Engineer: The target is glutaredoxin: MDFPPNQGLDQEEVTEQVEETIADNDVVLFMKGTELMPQCGYSRRALGLISEHREDFETVDVLESLDEYRVALNEHSGWETIPQTYVDGEFVGGSDILAELEERGELAETLNSA

The starting antibody Fv, numbered sequentially along each chain: VH: QVQLQQSGGGSVKPGGSLKLSCSASGFSVSTSIMSWVRQTPEKRLEWVASMGVFDMREYPDTVKGRFTISRDTVKNIVYLQMSSLRSEDTAMYYCVREKSPELYWGQGTTVTVSS VL: DVLLTQTPLSLPVSLGEQASISCRSSQSLLEGNFFNGLEWYLQKPGQSPKLLIYKVSERFSGVPDRFSGSGSGTDFTLKISRVEAEDLGIYYCFQMFFLPPTFGGGTKLEIK

Predicted complex (target, then binder):
């Protein structure tokens, strides 16, 4: 007898996945929806901003466990808002901060961290 | 320099077809979210197609099945193929790059659908 | 789709007067408890729309401080404290919090 499909991850699983994903990847975007099908314009905006300066980066769709991701991400950044971008383990910002960095000509350098 | 140069508009009878082109320079259409937005004679703005970085395509119900957005990443051109055109499709059509915090707009191309 | 309802549709003013434009969203644009994704654009005659305000109240680079935005959730307001001739045109509120992005119906600001 098959188990029902997963409906999301519990808080402990999400917290662990967030920690591992941030630690294991140079650039990570936590977003609503996938890179192929973003579900929020600000997640889509963040995806577009990062894509203009990097060909590869990690994306995480938070929608199936949104409340759990808000809690876990808040422990790292102090914010619950989605999207959130991390570079070399450090929180950079949401779509508004990425946009400000782009306007100042600093986003490419930030995403290609030293 | 970021530039969006549009072409392909004109007059057509109801039921006809047109293909709009938007040539981009200063950035790659493959790494940007590209959209078509139309402005009616009454000055209403209506989004009519978008194409995400990874080829996700979205359309409102008013044009779904009749309009197709596509791109040629080698030539750096975005297209809007319009078919089964109706009089209510008469508008100025803008190619739009979503470059935060703002939208970058092409110069616009007029499409007139009339008997 | 998210409907943005602007009022008024036409706003005649004298130079130097204050103007106020309302935008109401059919769905809340609040992310968590802090982020509201409403923007304001101005289309001057013969031009494409240009960004004025994002995140409800943040002025885009080069936008004069006589422009201010306020509101939260579903109800938003753009104010121009002292209208100047270069402020004439059509003002649109805009949201991209929900896809597809949608514009308000527009408010034409004109000198009476």
């Amino acid at each position: 007898m098959d188990f029902p499909p997963n409906q999301g991850l519990d808080q402990e699983e999400v917290t662990e996945q967030v920690e591992e994903t941030i630690a294991d990847n140079d650039v990570v975007l936590f977003m609503k929806g996938t890179e192929l099908m973003p579900q929020c314009g600000y997640s889509r905006r963040a995806l577009g901003l990062i894509s203009e300066h990097r060909e590869d980066f990690e994306t995480v769709d938070v929608l199936e466990s949104l409340d759990e991701y808000r809690v876990a991400l808040n422990e790292h950044s102090g914010w619950e808002t989605i999207p959130q971008t991390y570079v070399d383990g450090e929180f950079v910002g949401g779509s508004d901060i990425l946009a400000e960095l782009e306007e100042r000509g600093e986003l490419a350098e930030t995403l290609n961290s030293a | 320099q970021v530039q969006l140069q549009q072409s392909g508009g004109g007059s057509v009878k109801p039921g006809g077809s047109l293909k709009l082109s938007c040539s981009a320079s200063g950035f790659s259409v493959s790494t940007s979210i590209m959209s078509w937005v139309r402005q009616t004679p009454e000055k209403r703005l209506e989004w009519v197609a978008s194409m995400g970085v990874f080829d996700m395509r979205e359309y409102p119900d008013t044009v779904k099945g009749r309009f197709t957005i596509s791109r040629d990443t080698v030539k750096n051109i975005v297209y809007l193929q319009m078919s089964s055109l109706r009089s209510e499709d008469t508008a100025m059509y803008y190619c739009v790059r979503e470059k935060s915090p703002e939208l970058y707009w092409g110069q616009g191309t007029t499409v007139t659908v009339s008997s | 789709d998210v409907l943005l309802t602007q009022t008024p549709l036409s706003l005649p003013v004298s130079l130097g007067e204050q103007a106020s434009i309302s935008c109401r969203s059919s769905q809340s644009l609040l992310e968590g408890n802090f982020f509201n994704g409403l923007e304001w654009y101005l289309q001057k005659p013969g031009q494409s729309p240009k960004l004025l305000i994002y995140k409800v109240s943040e002025r885009f680079s080069g936008v004069p401080d006589r422009f201010s935005g306020s509101g939260s959730g579903t109800d938003f307001t753009l104010k121009i404290s002292r209208v100047e001739a270069e402020d004439l045109g059509i003002y649109y509120c805009f949201q991209m919090f929900f896809l597809p992005p949608t514009f308000g119906g527009g408010t034409k600001l004109e000198i009476k």

Where does it sit?

Analyst: Across the target's helical Gly41 to Glu52 stretch, neighbouring loops and an acidic patch from Asp96 to Glu103. Heavy Glu98 pairs with target Arg44, light Glu39 with target Arg45, and light Glu31 with target Lys32 and Arg70. All structures and outcomes here are computed, and none has experimental support.

Engineer: Would heavy isoleucine 33 to alanine with light methionine 96 to leucine bind weaker or stronger?

Analyst: Much weaker, by prediction. Heavy Ile33 rests against target Arg44, and light Met96 against target Gly41, Tyr42 and Arg45. The variant has no reliable placement, and either mutation could be responsible.

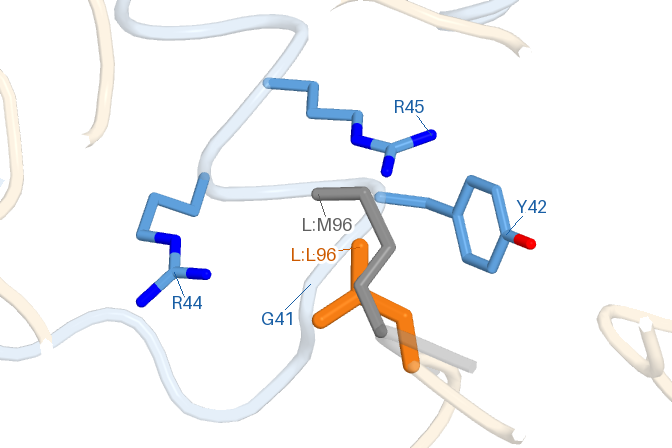
Light methionine 96 (gray) to leucine (orange), with target Gly41, Tyr42, Arg44 and Arg45 (blue). The close-ups each come from a single predicted structure, whose polar contacts are dashed; the description keeps to bonds found in a majority of the models.

Engineer: How does heavy proline 101 to leucine alter the interaction?

Analyst: It is greatly enhanced in the prediction. This CDR-H3 proline only grazes the target, whereas leucine packs against target Ala99 and Glu103, probably helped by longer reach and a freer backbone. Heavy Ser100 and light Tyr54 gain hydrogen bonds to target Glu103 and Glu100, respectively. This becomes the baseline.

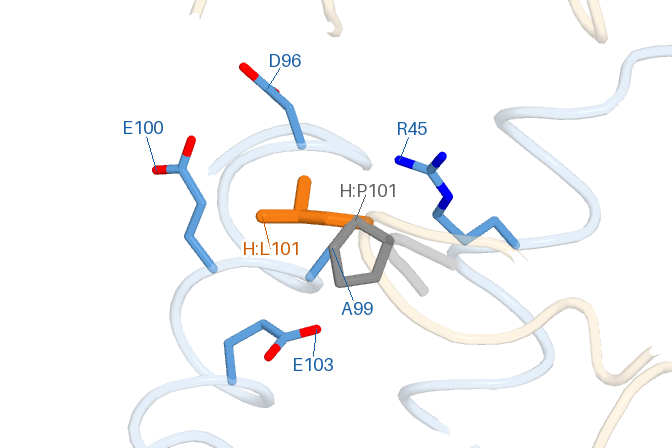
Heavy proline 101 to leucine, near target Arg45, Ala99 and Glu103.

Engineer: Can a variant with heavy isoleucine 33 to serine, heavy serine 100 to leucine, light phenylalanine 35 to tyrosine and light leucine 38 to methionine out-bind it?

Analyst: No, it is predicted to fall far short. Heavy Ser33 hardly reaches target Arg44, and heavy Leu100 gains packing but cannot keep the hydrogen bond to target Glu103. Light Tyr35 loses hold of target Tyr42 and Thr81, while light position 38 stays peripheral.

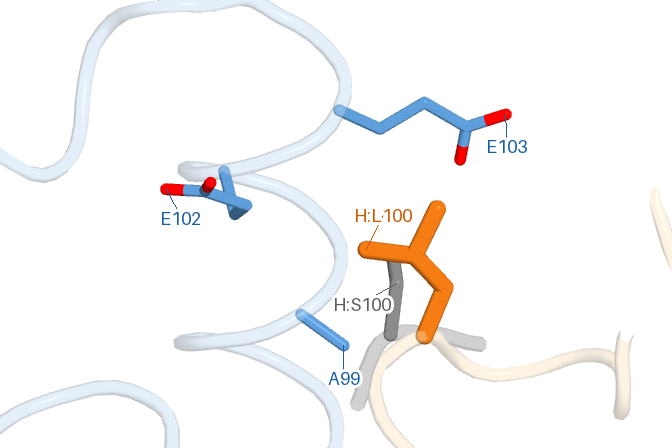
Heavy serine 100 to leucine, beside target Ala99, Glu102 and Glu103.

Engineer: Tighter or looser after heavy glutamate 98 to lysine, plus light glutamate 31 to tryptophan, phenylalanine 35 to tyrosine and tyrosine 54 to phenylalanine?

Analyst: Far looser, as modelled, with no dependable pose. Both glutamates face positive target residues, so losing their salt bridges is a likely cause. Light Phe54 also lacks the hydroxyl that bonds to target Glu100.

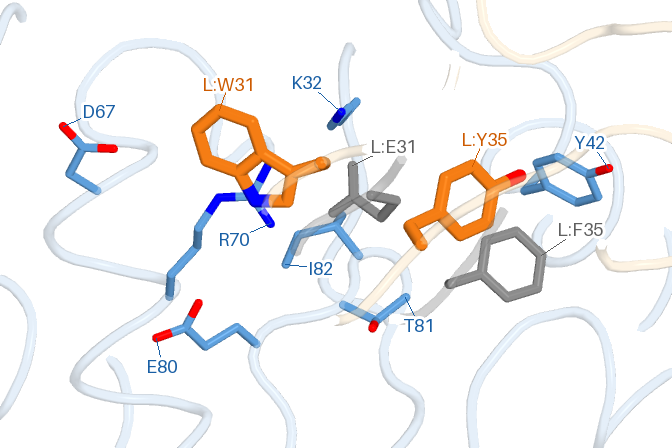
Light glutamate 31 to tryptophan and phenylalanine 35 to tyrosine, overlaid on the baseline pose near target Lys32, Tyr42 and Arg70.

Engineer: Would heavy serine 100 to asparagine with light phenylalanine 34 to tyrosine be weaker or stronger?

Analyst: Weaker, the prediction says. Heavy Asn100 keeps the hydrogen bonds to target Arg45 and Glu103, and light Tyr34 still lies against target Trp79. Packing shifts elsewhere, with gains and losses, so the contacts offer no clear explanation.

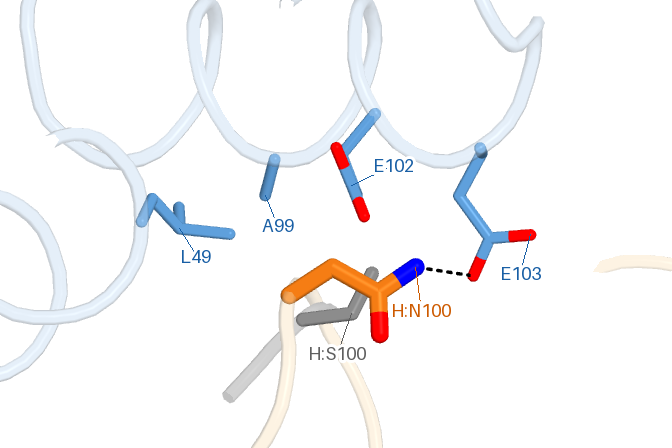
Heavy serine 100 to asparagine, among target Leu49, Ala99, Glu102 and Glu103.

Engineer: What happens with light glycine 32 to aspartate, phenylalanine 34 to serine, phenylalanine 97 to tyrosine and leucine 99 to valine?

Analyst: The predicted interaction is sharply diminished, and no convincing complex forms. In the baseline, light Phe34 covers target Trp79, while light Phe97 and Leu99 flank target Cys40. Shrinking two of these hydrophobic side chains may cost too much packing.

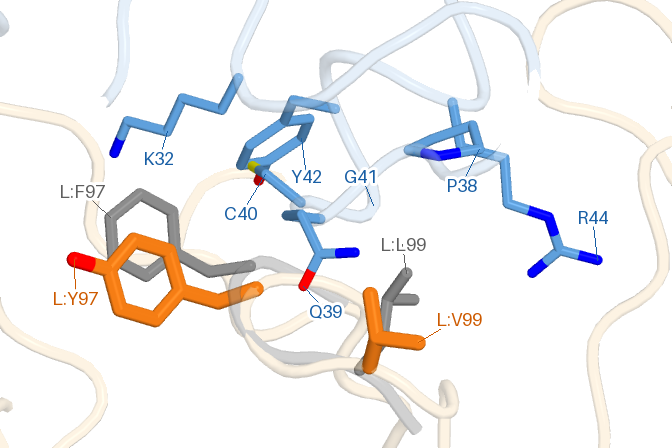
Light leucine 99 to valine and phenylalanine 97 to tyrosine, around target Cys40, Gly41 and Tyr42.

Engineer: Can heavy threonine 31 to lysine, methionine 56 to serine and lysine 99 to histidine, with light glycine 37 to methionine, beat the baseline?

Analyst: Yes, in the prediction it can. Light Met37 packs against target Tyr42, which glycine only brushes. Heavy His99 trades lysine's salt bridges for a hydrogen bond to target Glu102, heavy position 56 shifts from target Met37 to Pro38, and heavy Lys31 eases off target Glu52. Heavy Glu98 also gains a salt bridge to target Arg45. No mutation can be credited alone, and all four enter the baseline.

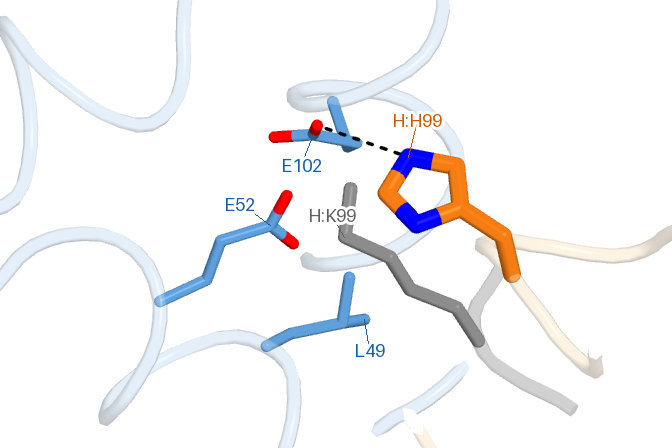
Heavy lysine 99 to histidine, near target Leu49, Glu52 and Glu102.

Engineer: Tighter or looser after light leucine 99 to valine alone?

Analyst: Much looser, by prediction. This CDR-L3 leucine spans target Gln39, Cys40, Gly41 and Arg44, while valine keeps only Gln39. Heavy Ser50 also loses its hydrogen bond to target Arg44. Valine is apparently too short to fill this spot.

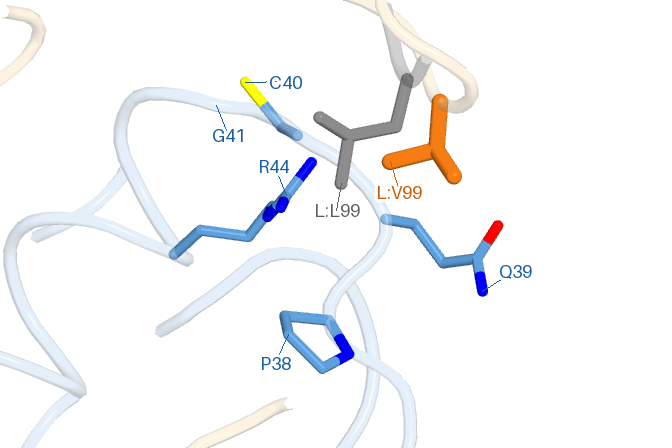
Light leucine 99 to valine, against target Gln39, Cys40, Gly41 and Arg44.

Engineer: Would heavy leucine 101 to isoleucine with light phenylalanine 35 to isoleucine bind weaker or stronger?

Analyst: Probably neither; the predictions are roughly equal. Heavy Ile101 leans on target Arg45 instead of Ala99, and light Ile35 keeps target Thr81 but gives up Trp79. These hydrophobic swaps seem tolerated together, but the baseline stays.

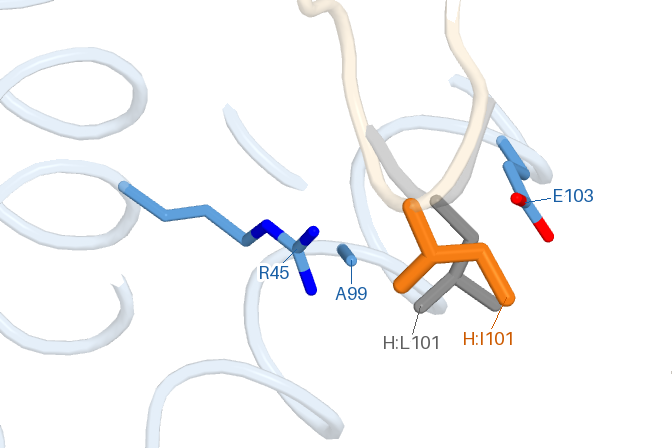
Heavy leucine 101 to isoleucine, near target Arg45, Ala99 and Glu103.

Engineer: How does light glutamate 39 to arginine change the interaction?

Analyst: It is heavily diminished in the model. Glutamate hydrogen-bonds to target Tyr42, whereas arginine finds no lasting partner, and heavy Glu98 loses its salt bridge to target Arg45. A positive charge is plausibly unwelcome so near that target arginine.

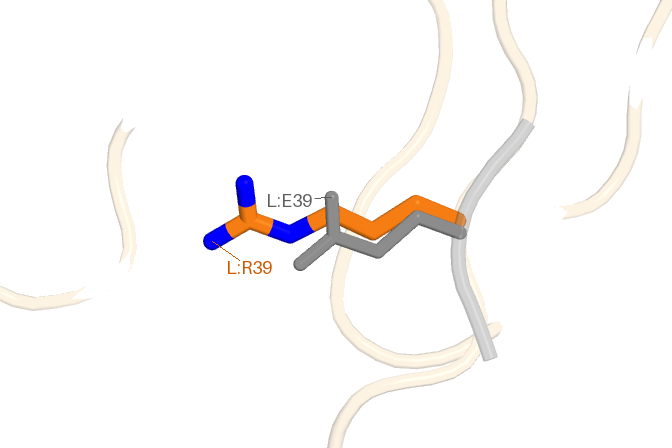
Light glutamate 39 to arginine, with the baseline overlaid on the variant's pose and no target residue close enough to draw.

Engineer: Can heavy serine 100 to tryptophan and leucine 101 to glutamate, with light phenylalanine 35 to leucine and phenylalanine 97 to threonine, out-bind the baseline?

Analyst: No, it is expected to fall well short, with no settled pose. Tryptophan may crowd the spot where heavy Ser100 bonds to target Arg45, Ala99 and Glu103, and glutamate brings negative charge to an acidic patch. The light mutations also remove rings from target Trp79 and Tyr42.

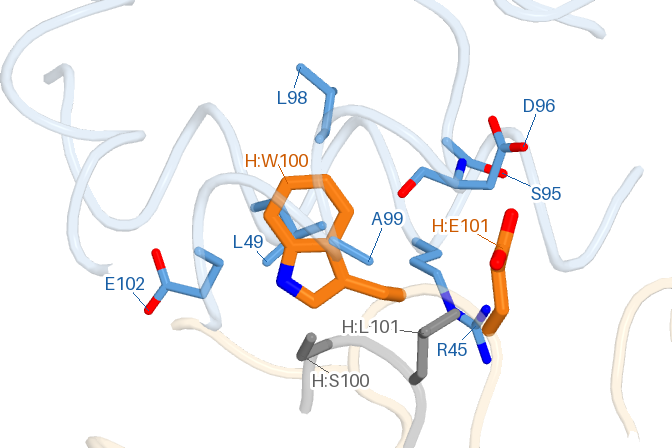
Heavy serine 100 to tryptophan and leucine 101 to glutamate, overlaid on the baseline pose near target Arg45, Ala99 and Glu102.

Engineer: Tighter or looser after heavy valine 53 to serine and glutamate 58 to aspartate, with light glutamate 31 to threonine and methionine 96 to glutamate?

Analyst: Far looser, as computed, and the placement is uncertain. Light Thr31 cannot form the salt bridges to target Lys32 and Arg70. Polar groups also replace heavy Val53 against target Gly48 and light Met96 against target Gly41 and Tyr42, any of which could contribute.

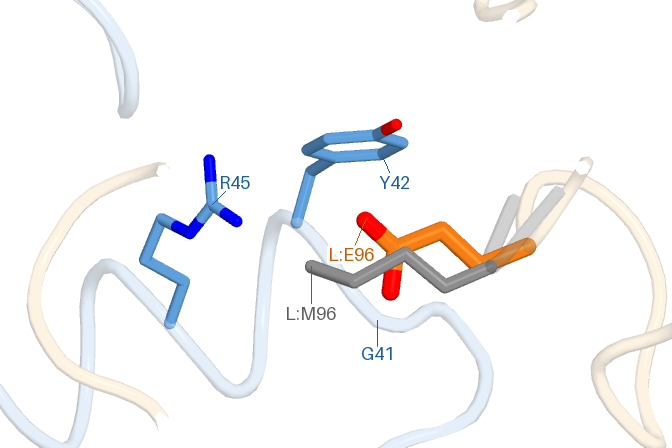
Light methionine 96 to glutamate, overlaid on the baseline pose by target Gly41, Tyr42 and Arg45.

Engineer: Would heavy leucine 101 to glycine, with light glycine 32 to lysine, phenylalanine 97 to valine and leucine 99 to tyrosine, be weaker or stronger?

Analyst: Much weaker, most likely, since no trustworthy pose is predicted. Heavy Gly101 has no side chain to lay on target Ala99. Around target Cys40, light Val97 may be too small and light Tyr99 too bulky.

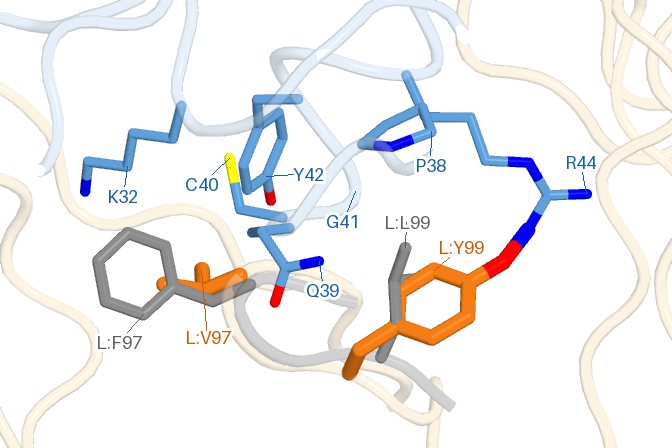
Light leucine 99 to tyrosine and phenylalanine 97 to valine, around target Cys40, Tyr42 and Arg44.

Engineer: What do heavy glutamate 98 to glutamine and serine 100 to valine do to the interaction?

Analyst: They greatly diminish it in the prediction, leaving no credible docking. Glutamine lacks the charge that pairs with target Arg44 and Arg45, and valine lacks serine's hydrogen-bonding hydroxyl. Either loss could matter.

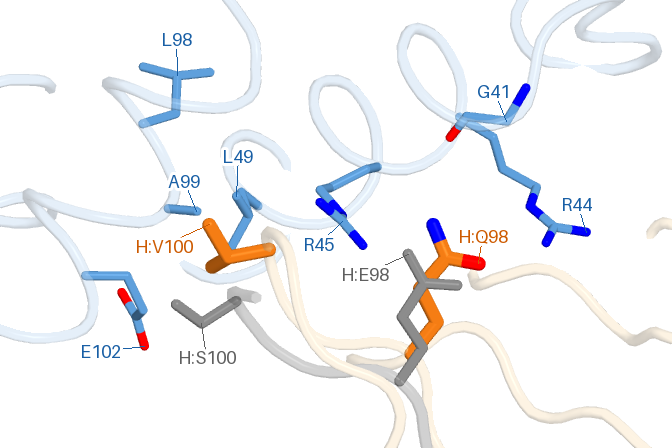
Heavy serine 100 to valine and glutamate 98 to glutamine, overlaid on the baseline pose near target Arg44, Arg45 and Ala99.

Engineer: Can heavy leucine 101 to arginine with light phenylalanine 97 to leucine out-bind the baseline?

Analyst: Yes, it is predicted to. Heavy Arg101 keeps the packing on target Ala99 and adds a salt bridge to target Glu103, while an unfavorable approach between heavy Glu102 and that glutamate disappears. Light Leu97 releases target Cys40 but retains Tyr42. Charge matching is a plausible reason, though the mutations are not separated. Both are kept.

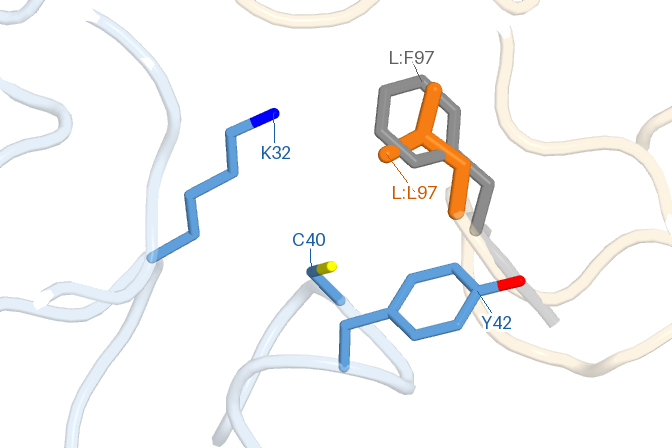
Light phenylalanine 97 to leucine, near target Lys32, Cys40 and Tyr42.

Engineer: Which design is best overall?

Analyst: That last variant, predicted to bind far better than the start: VH: QVQLQQSGGGSVKPGGSLKLSCSASGFSVSKSIMSWVRQTPEKRLEWVASMGVFDSREYPDTVKGRFTISRDTVKNIVYLQMSSLRSEDTAMYYCVREHSRELYWGQGTTVTVSS VL: DVLLTQTPLSLPVSLGEQASISCRSSQSLLEGNFFNMLEWYLQKPGQSPKLLIYKVSERFSGVPDRFSGSGSGTDFTLKISRVEAEDLGIYYCFQMLFLPPTFGGGTKLEIK

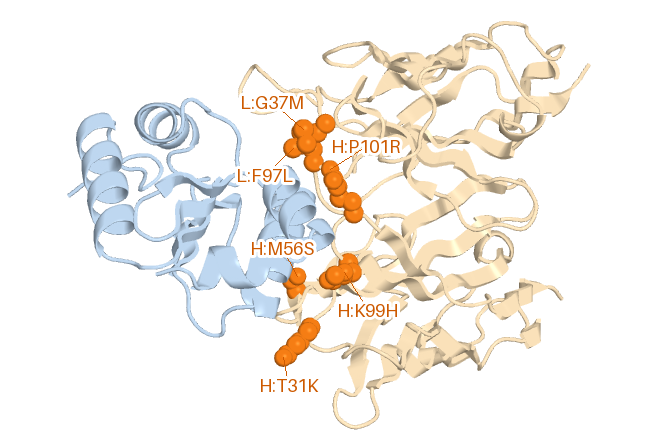
The final complex, target pale blue and binder pale orange, with side chains that differ from the start as orange spheres.

Engineer: So what does this target want?

Analyst: The predictions favor acidic side chains at light 31, facing target Lys32 and Arg70, and at heavy 98 and light 39, near target Arg45 and Tyr42. They favor hydrophobic cover over target Gln39 to Arg44 from light Met37, Met96, Leu97 and Leu99 and heavy Ile33. At the target's acidic helix, they favor a small, hydrogen-bonding serine at heavy 100 and a long side chain at heavy 101, either leucine or, in the best design, arginine.

The clearest things to avoid are valine at light 99 and arginine at light 39, each predicted to be very costly alone. Replacing light Glu31, light Met96, heavy Ile33, heavy Glu98 or heavy Ser100 also looks risky, though that evidence comes only from combined mutations.